The nanobody in this exercise covers a patch of strands and loops on the anti-sigma K factor RskA C-terminal domain-containing protein from Sphingomonas sp. The surface is built mostly from small or nonpolar residues, with many glycines, threonines and prolines. All structures and outcomes here are computed predictions, untested by experiment.

Target sequence: MLVAALGTEKPVPAVFEPATGRLRLAGSPAVAAGRVAQLWVIGGDATPHALGLLGDGDNALVLTGVDAARLVAGATLAVSDEPPGGSPQSTPTGPVVATGALRAV

Starting nanobody: EVQLVESGGGLVQAGGSLRLSCVASGISIEDDLVAWYRQPPGNERDWVATIFQTNTRYADSVKGRFTVSRDNAKNTLYLQMNSLEPEDTATYYCWDQFRAIWGQGTLVTVSS

Here is the predicted structure of the unmutated complex.
Amino acid sequence: MLVAALGTEKPVPAVFEPATGRLRLAGSPAVAAGRVAQLWVIGGDATPHALGLLGDGDNALVLTGVDAARLVAGATLAVSDEPPGGSPQSTPTGPVVATGALRAV
Amino acid sequence: EVQLVESGGGLVQAGGSLRLSCVASGISIEDDLVAWYRQPPGNERDWVATIFQTNTRYADSVKGRFTVSRDNAKNTLYLQMNSLEPEDTATYYCWDQFRAIWGQGTLVTVSS
Repeated sequence: MLVAALGTEKPVPAVFEPATGRLRLAGSPAVAAGRVAQLWVIGGDATPHALGLLGDGDNALVLTGVDAARLVAGATLAVSDEPPGGSPQSTPTGPVVATGALRAV
Repeated sequence: EVQLVESGGGLVQAGGSLRLSCVASGISIEDDLVAWYRQPPGNERDWVATIFQTNTRYADSVKGRFTVSRDNAKNTLYLQMNSLEPEDTATYYCWDQFRAIWGQGTLVTVSS
């Protein structure tokens, strides 16, 4: 199991199970009205990789292949504030509103 | 007020070196993903190098010649450019990915 706390003031807990590829968030970091929250992982290549869009409330994603392999201890999860449908590019285009490092438990 | 300000550009002979600086004010860049981009005359802005925490990544065209680094005490991002070529002529910009802000740019001209 890997865990992260996204943000500092009202942290969103995230739990990743490597054996199944399941990533669960208990909530979603706030973004501006009319915008969408997008989840990224940043690891040793210093490059944000998109994992999916977050909805209101709790979120569940199933990660496979290369995406799942990027979720290791020490990697950083980040959430950006993006246009509807997410970033039009391969990297965030809006500001990052929450981050948290993954750690083993 | 939040801003990024680049400096250190100028005219240099091919084979020479320059060090660019990007000073951040109004924000700390210590925990951010920050990068250098360049815009050659008449062309689009191209990625050059990125630093996040202790990890760095470089465009193939600059690997082995350019080094990105950060001095957190000075809230400053650096780009050391060695073995400069005329193709490196561009306006160089710093970018804070997390804040989604650009600097104003500093011009580098490499003469043959």

Numbering runs sequentially along each chain, not by an antibody scheme. Every round mutates the current lead, initially the starting nanobody, and is judged against it.

Problem: What does N55S, in the binder's CDR2 loop, do?

Solution: It gives a much poorer predicted binder. Asn55 rests against target Gly44, whereas the serine variant has no reliable docking position. Glycine leaves its backbone exposed, and serine may be too short to cover it.

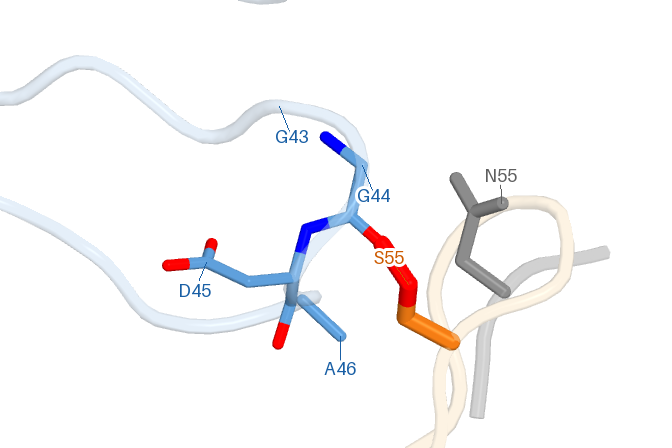
N55S beside target Gly43, Gly44, Asp45 and Ala46, with the old side chain gray, the new one orange and the target blue. In every panel, a dashed line is a polar contact in that particular model; only those that persist from model to model count as bonds in the text.

Problem: How does N55H fare at the same position?

Solution: This is a poorer predicted binder. Histidine still lies against target Gly44, so the contacts do not explain the drop. Asparagine's compact amide may suit this loop better than a ring.

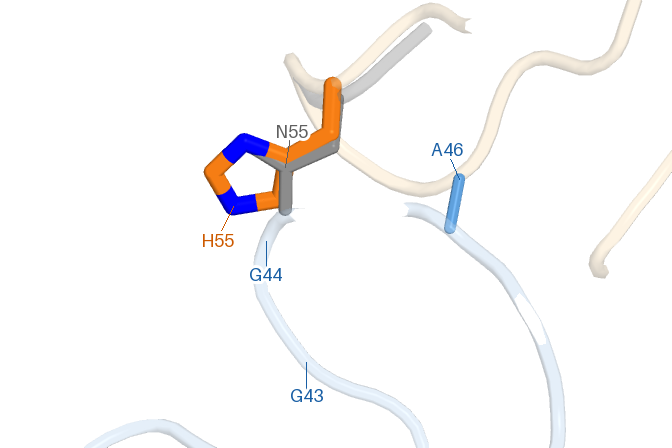
N55H near target Gly43, Gly44 and Ala46.

Problem: What follows from Q53K/F98P, in CDR2 and CDR3?

Solution: The pair is predicted to destabilize the complex greatly, leaving its arrangement uncertain. In the lead, Gln53 hydrogen-bonds to target Thr76. Phe98 packs against target Ile42, Val96 and Thr99 and forms a backbone-to-backbone hydrogen bond with Val96. Proline lacks both the aromatic ring and a backbone NH, a plausible cost, though lysine may contribute.

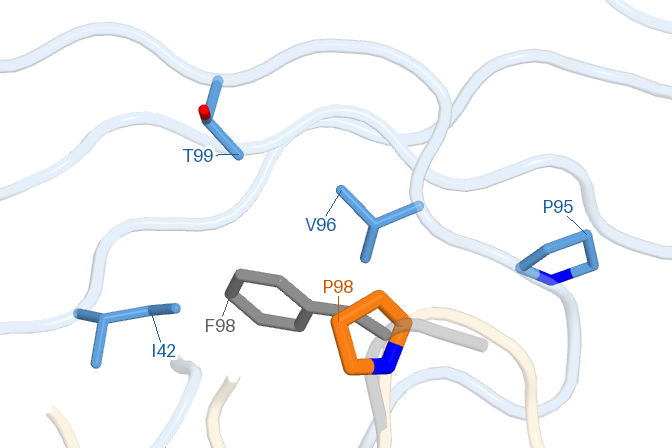
F98P with target Ile42, Pro95, Val96 and Thr99.

Problem: And T50P/A100V, again one mutation in each loop?

Solution: The result is a far poorer predicted binder, with no dependable placement. Thr50 only grazes target Ala46, and Ala100 brushes target Thr93, Gly94 and Pro95. Such light contacts do not explain the loss, and neither mutation can be blamed individually.

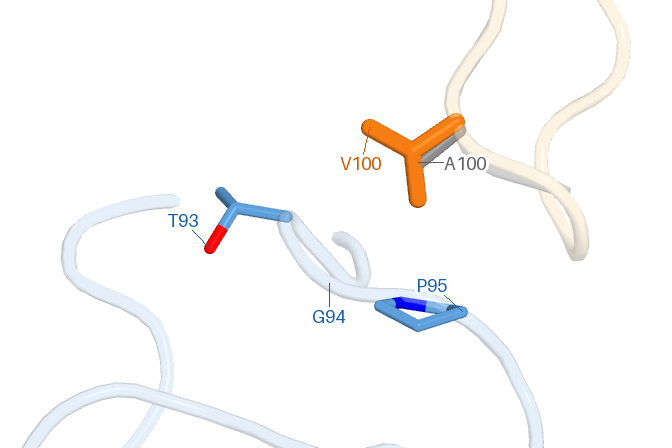
A100V next to target Thr93, Gly94 and Pro95.

Problem: What happens with F52Y/T54R, both in CDR2?

Solution: Strong destabilization of the complex is predicted, and no clear pose emerges. Phe52 sits against target Ile42, Ala46 and Thr76, while Thr54 has no steady partner. Tyrosine's hydroxyl may fit badly in that largely nonpolar spot, but the added arginine confounds the comparison.

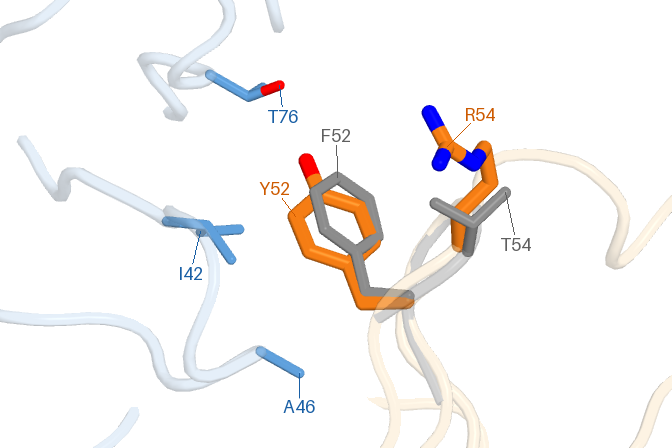
F52Y/T54R with target Ile42, Ala46 and Thr76.

Problem: How does the combination T50P/F52Y behave?

Solution: It is a much poorer predicted binder and cannot be placed with confidence. Both residues being replaced touch target Ala46. Tyr52 has now appeared in two losing pairs, but so has Pro50, so the cause stays open.

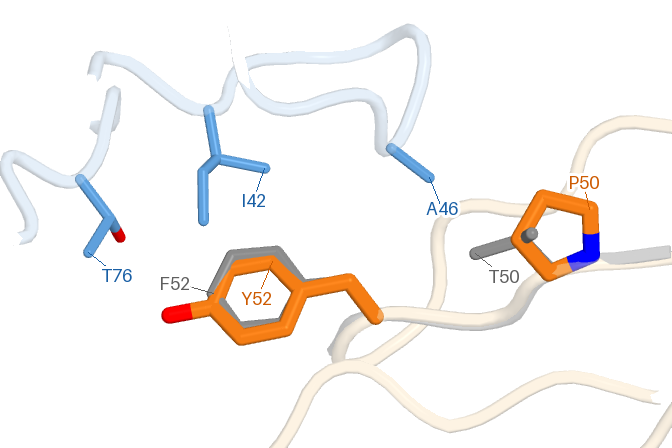
T50P/F52Y near target Ile42, Ala46 and Thr76.

Problem: What about T50F/F52D at those same positions?

Solution: These mutations are predicted to destabilize the complex severely, with no settled pose. Aspartate puts a charge where Phe52 covered target Ile42 and Ala46, and burying charge is usually costly. The bulky Phe50 could also crowd the site.

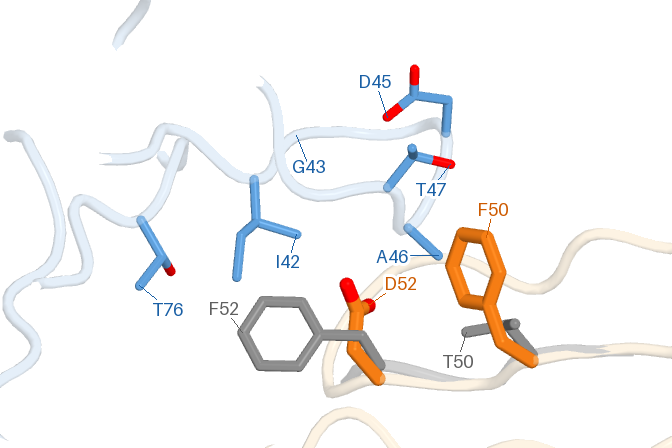
F52D/T50F with target Ile42, Ala46, Thr47 and Thr76.

Problem: What is the effect of L33K/R57Y, in CDR1 and CDR2?

Solution: The variant is a far poorer predicted binder whose docking is unresolved. Leu33 nestles against target Ile42 and Pro48, while Arg57 lightly touches target Asp45 and Thr47. Lysine probably suits the greasy contact badly, though losing arginine near an aspartate may also matter.

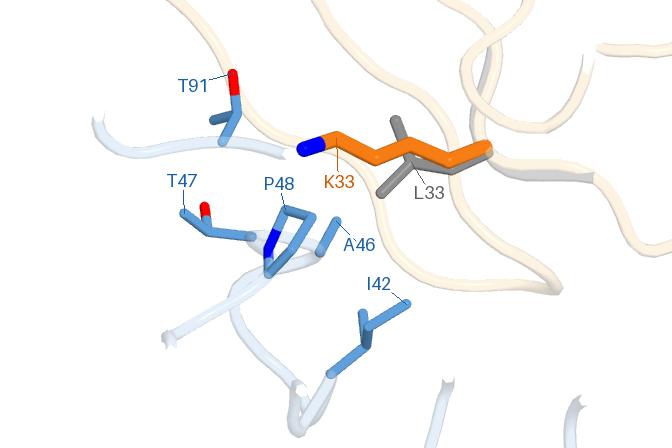
L33K among target Ile42, Ala46, Thr47, Pro48 and Thr91.

Problem: Where does D32S/Q97E, in CDR1 and CDR3, take us?

Solution: It leads to a much poorer predicted binder, without a trustworthy pose. Asp32 has no lasting target contact, but Gln97 hydrogen-bonds to the backbone of target Pro92. Glutamate cannot donate to that carbonyl and brings a charge, which may account for part of the loss.

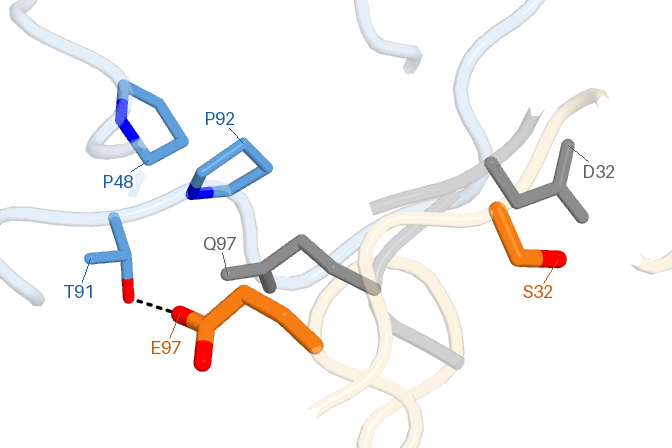
Q97E/D32S with target Pro48, Thr91 and Pro92.

Problem: What does T50D do alone?

Solution: It is predicted to destabilize the complex greatly, and the pose becomes uncertain. Thr50 makes only a glancing contact with target Ala46, so the likelier problem is a new charge beside that methyl group.

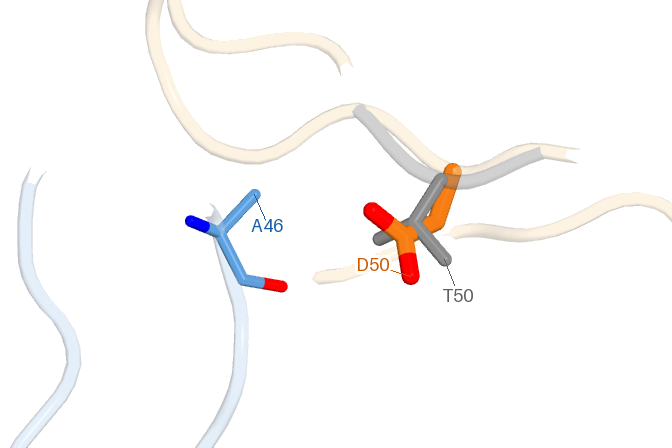
T50D beside target Ala46.

Problem: And the single mutation Q53P?

Solution: A far poorer predicted binder results, with no secure placement. Proline cannot reproduce the hydrogen bond from Gln53 to target Thr76, and it may also distort CDR2.

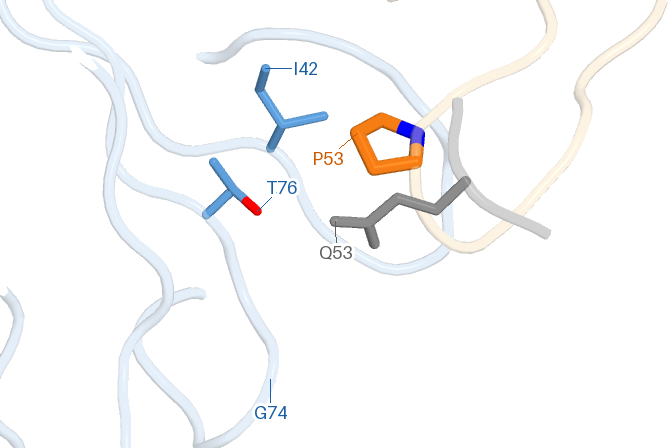
Q53P near target Ile42, Gly74 and Thr76.

Problem: What comes of R99K/A100V, neighbors in CDR3?

Solution: This is a much better predicted binder and becomes the current lead. Arg99 skimmed target Pro95, while Lys99 makes no steady contact. Val100 packs against target Gly94 and Pro95, which alanine only brushed. The branched side chain plausibly covers this loop better, but valine also featured in the losing T50P/A100V, so the credit belongs to the pair.

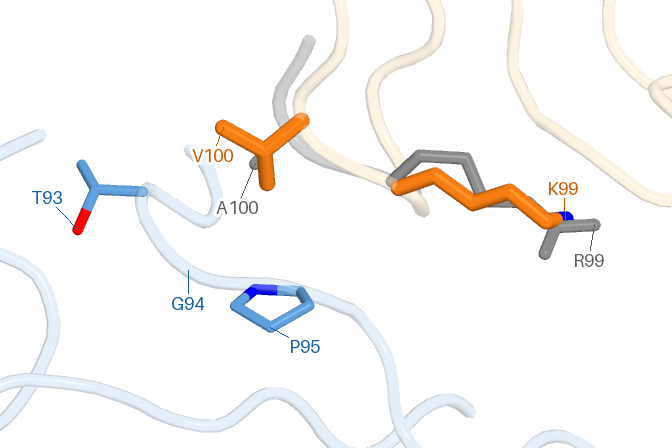
A100V/R99K with target Thr93, Gly94 and Pro95.

Problem: How does the current lead respond to W95Y/Q97M, also in CDR3?

Solution: The pair is predicted to stabilize the complex, and both mutations are kept. Met97 gives up glutamine's hydrogen bond but packs against target Pro48, Thr91 and Pro92. Tyr95 just reaches target Pro92, where tryptophan had no steady contact. A flexible nonpolar chain seems well suited to these proline rings, although neither mutation is tested alone.

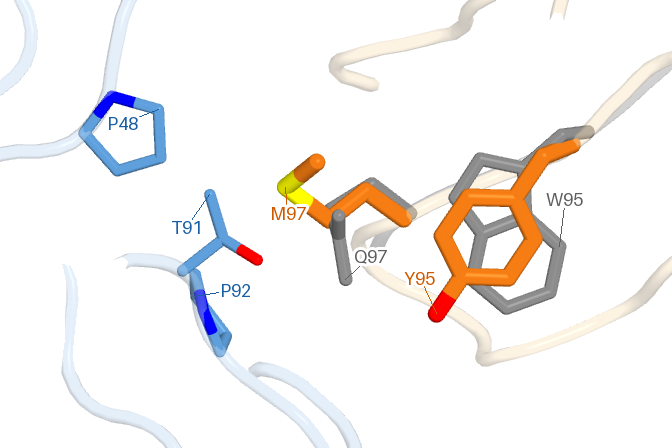
Q97M/W95Y beside target Pro48, Thr91 and Pro92.

Problem: What if we apply M97F/F98L?

Solution: We get a far poorer predicted binder with no convincing pose. Rigid phenylalanine may not fit where Met97 meets the target's prolines, and leucine may cover target Ile42, Val96 and Thr99 less fully than Phe98. Hydrophobicity alone appears insufficient.

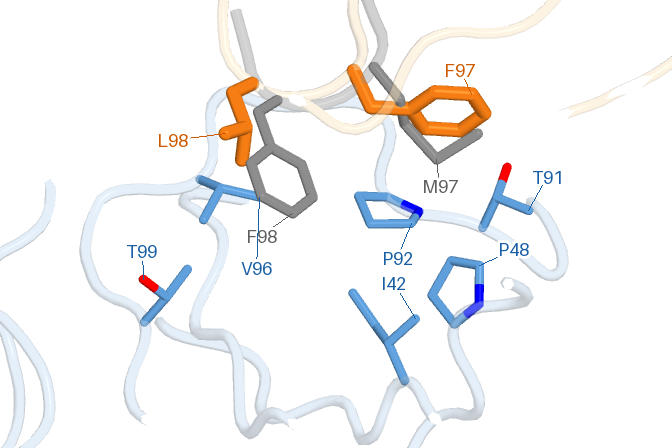
F98L/M97F with target Ile42, Pro48, Pro92, Val96 and Thr99.

Problem: What does F52P/R57Q do in CDR2?

Solution: It is predicted to destabilize the complex sharply, leaving the docking in doubt. In the current lead, Arg57 lies against target Asp45 and hydrogen-bonds to target Thr47. Glutamine is shorter and uncharged, while proline removes the Phe52 ring from target Ile42, Ala46 and Thr76. Either change could be responsible.

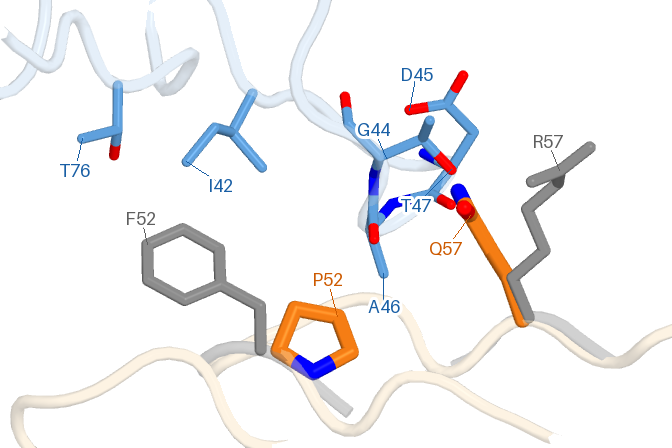
R57Q/F52P near target Ile42, Asp45, Ala46, Thr47 and Thr76.

Problem: How does T50P fare by itself on the current lead?

Solution: It yields a better predicted binder and is carried forward. Pro50 packs against target Ala46, as Thr50 does in this background, and binder Asn55 gains a hydrogen bond to the backbone of target Gly43. Proline may hold CDR2 in a shape that allows this bond. Since it appeared in two earlier losses, its value evidently depends on the surrounding sequence.

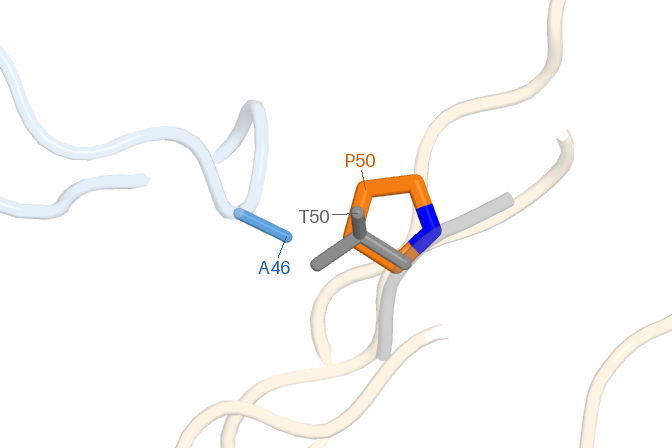
T50P beside target Ala46.

Problem: What happens with P50T/Y95W, which restores two starting residues?

Solution: The variant is a much poorer predicted binder. Thr50 only skims target Ala46, and Trp95 grazes target Thr91 and Pro92. Elsewhere, binder Leu33 loses its packing against target Pro48, as does Met97 against target Thr91. The drop is larger than the previous round's gain, suggesting that Tyr95 also helps seat the binder.

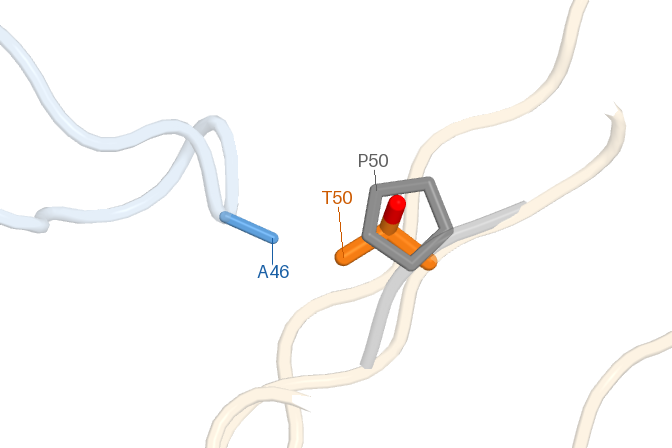
P50T beside target Ala46.

The best design overall carries T50P/W95Y/Q97M/R99K/A100V. It is a much better predicted binder than the start, and its interface is modelled with confidence.

Final nanobody: EVQLVESGGGLVQAGGSLRLSCVASGISIEDDLVAWYRQPPGNERDWVAPIFQTNTRYADSVKGRFTVSRDNAKNTLYLQMNSLEPEDTATYYCYDMFKVIWGQGTLVTVSS

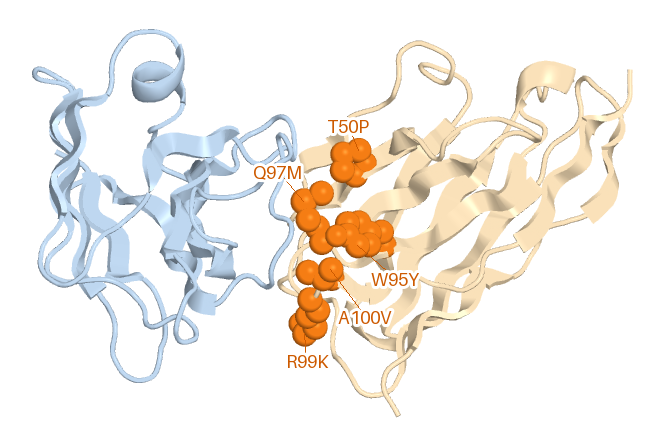
The whole final complex, with the target pale blue, the binder pale orange and side chains that differ from the start as orange spheres.

What does this target want from a binder? The predictions favor a nonpolar core around target Ile42, formed by the binder's Leu33, Phe52 and Phe98, with the backbone of Phe98 bonded to target Val96. They favor flexible Met97 against target Pro48, Thr91 and Pro92, accompanied by Tyr95, and branched Val100 against target Gly94 and Pro95, accompanied by Lys99. Along the target's loop from Gly43 to Thr47, they favor compact Pro50 on Ala46, with binder Asn55 and Arg57 supplying hydrogen bonds to Gly43 and Thr47.

The predictions disfavor aspartate at binder position 50, proline at 53, and serine or histidine at 55. On the weaker evidence of paired mutations, they also argue against charge at 33, 52 or 97 and against replacing either core phenylalanine.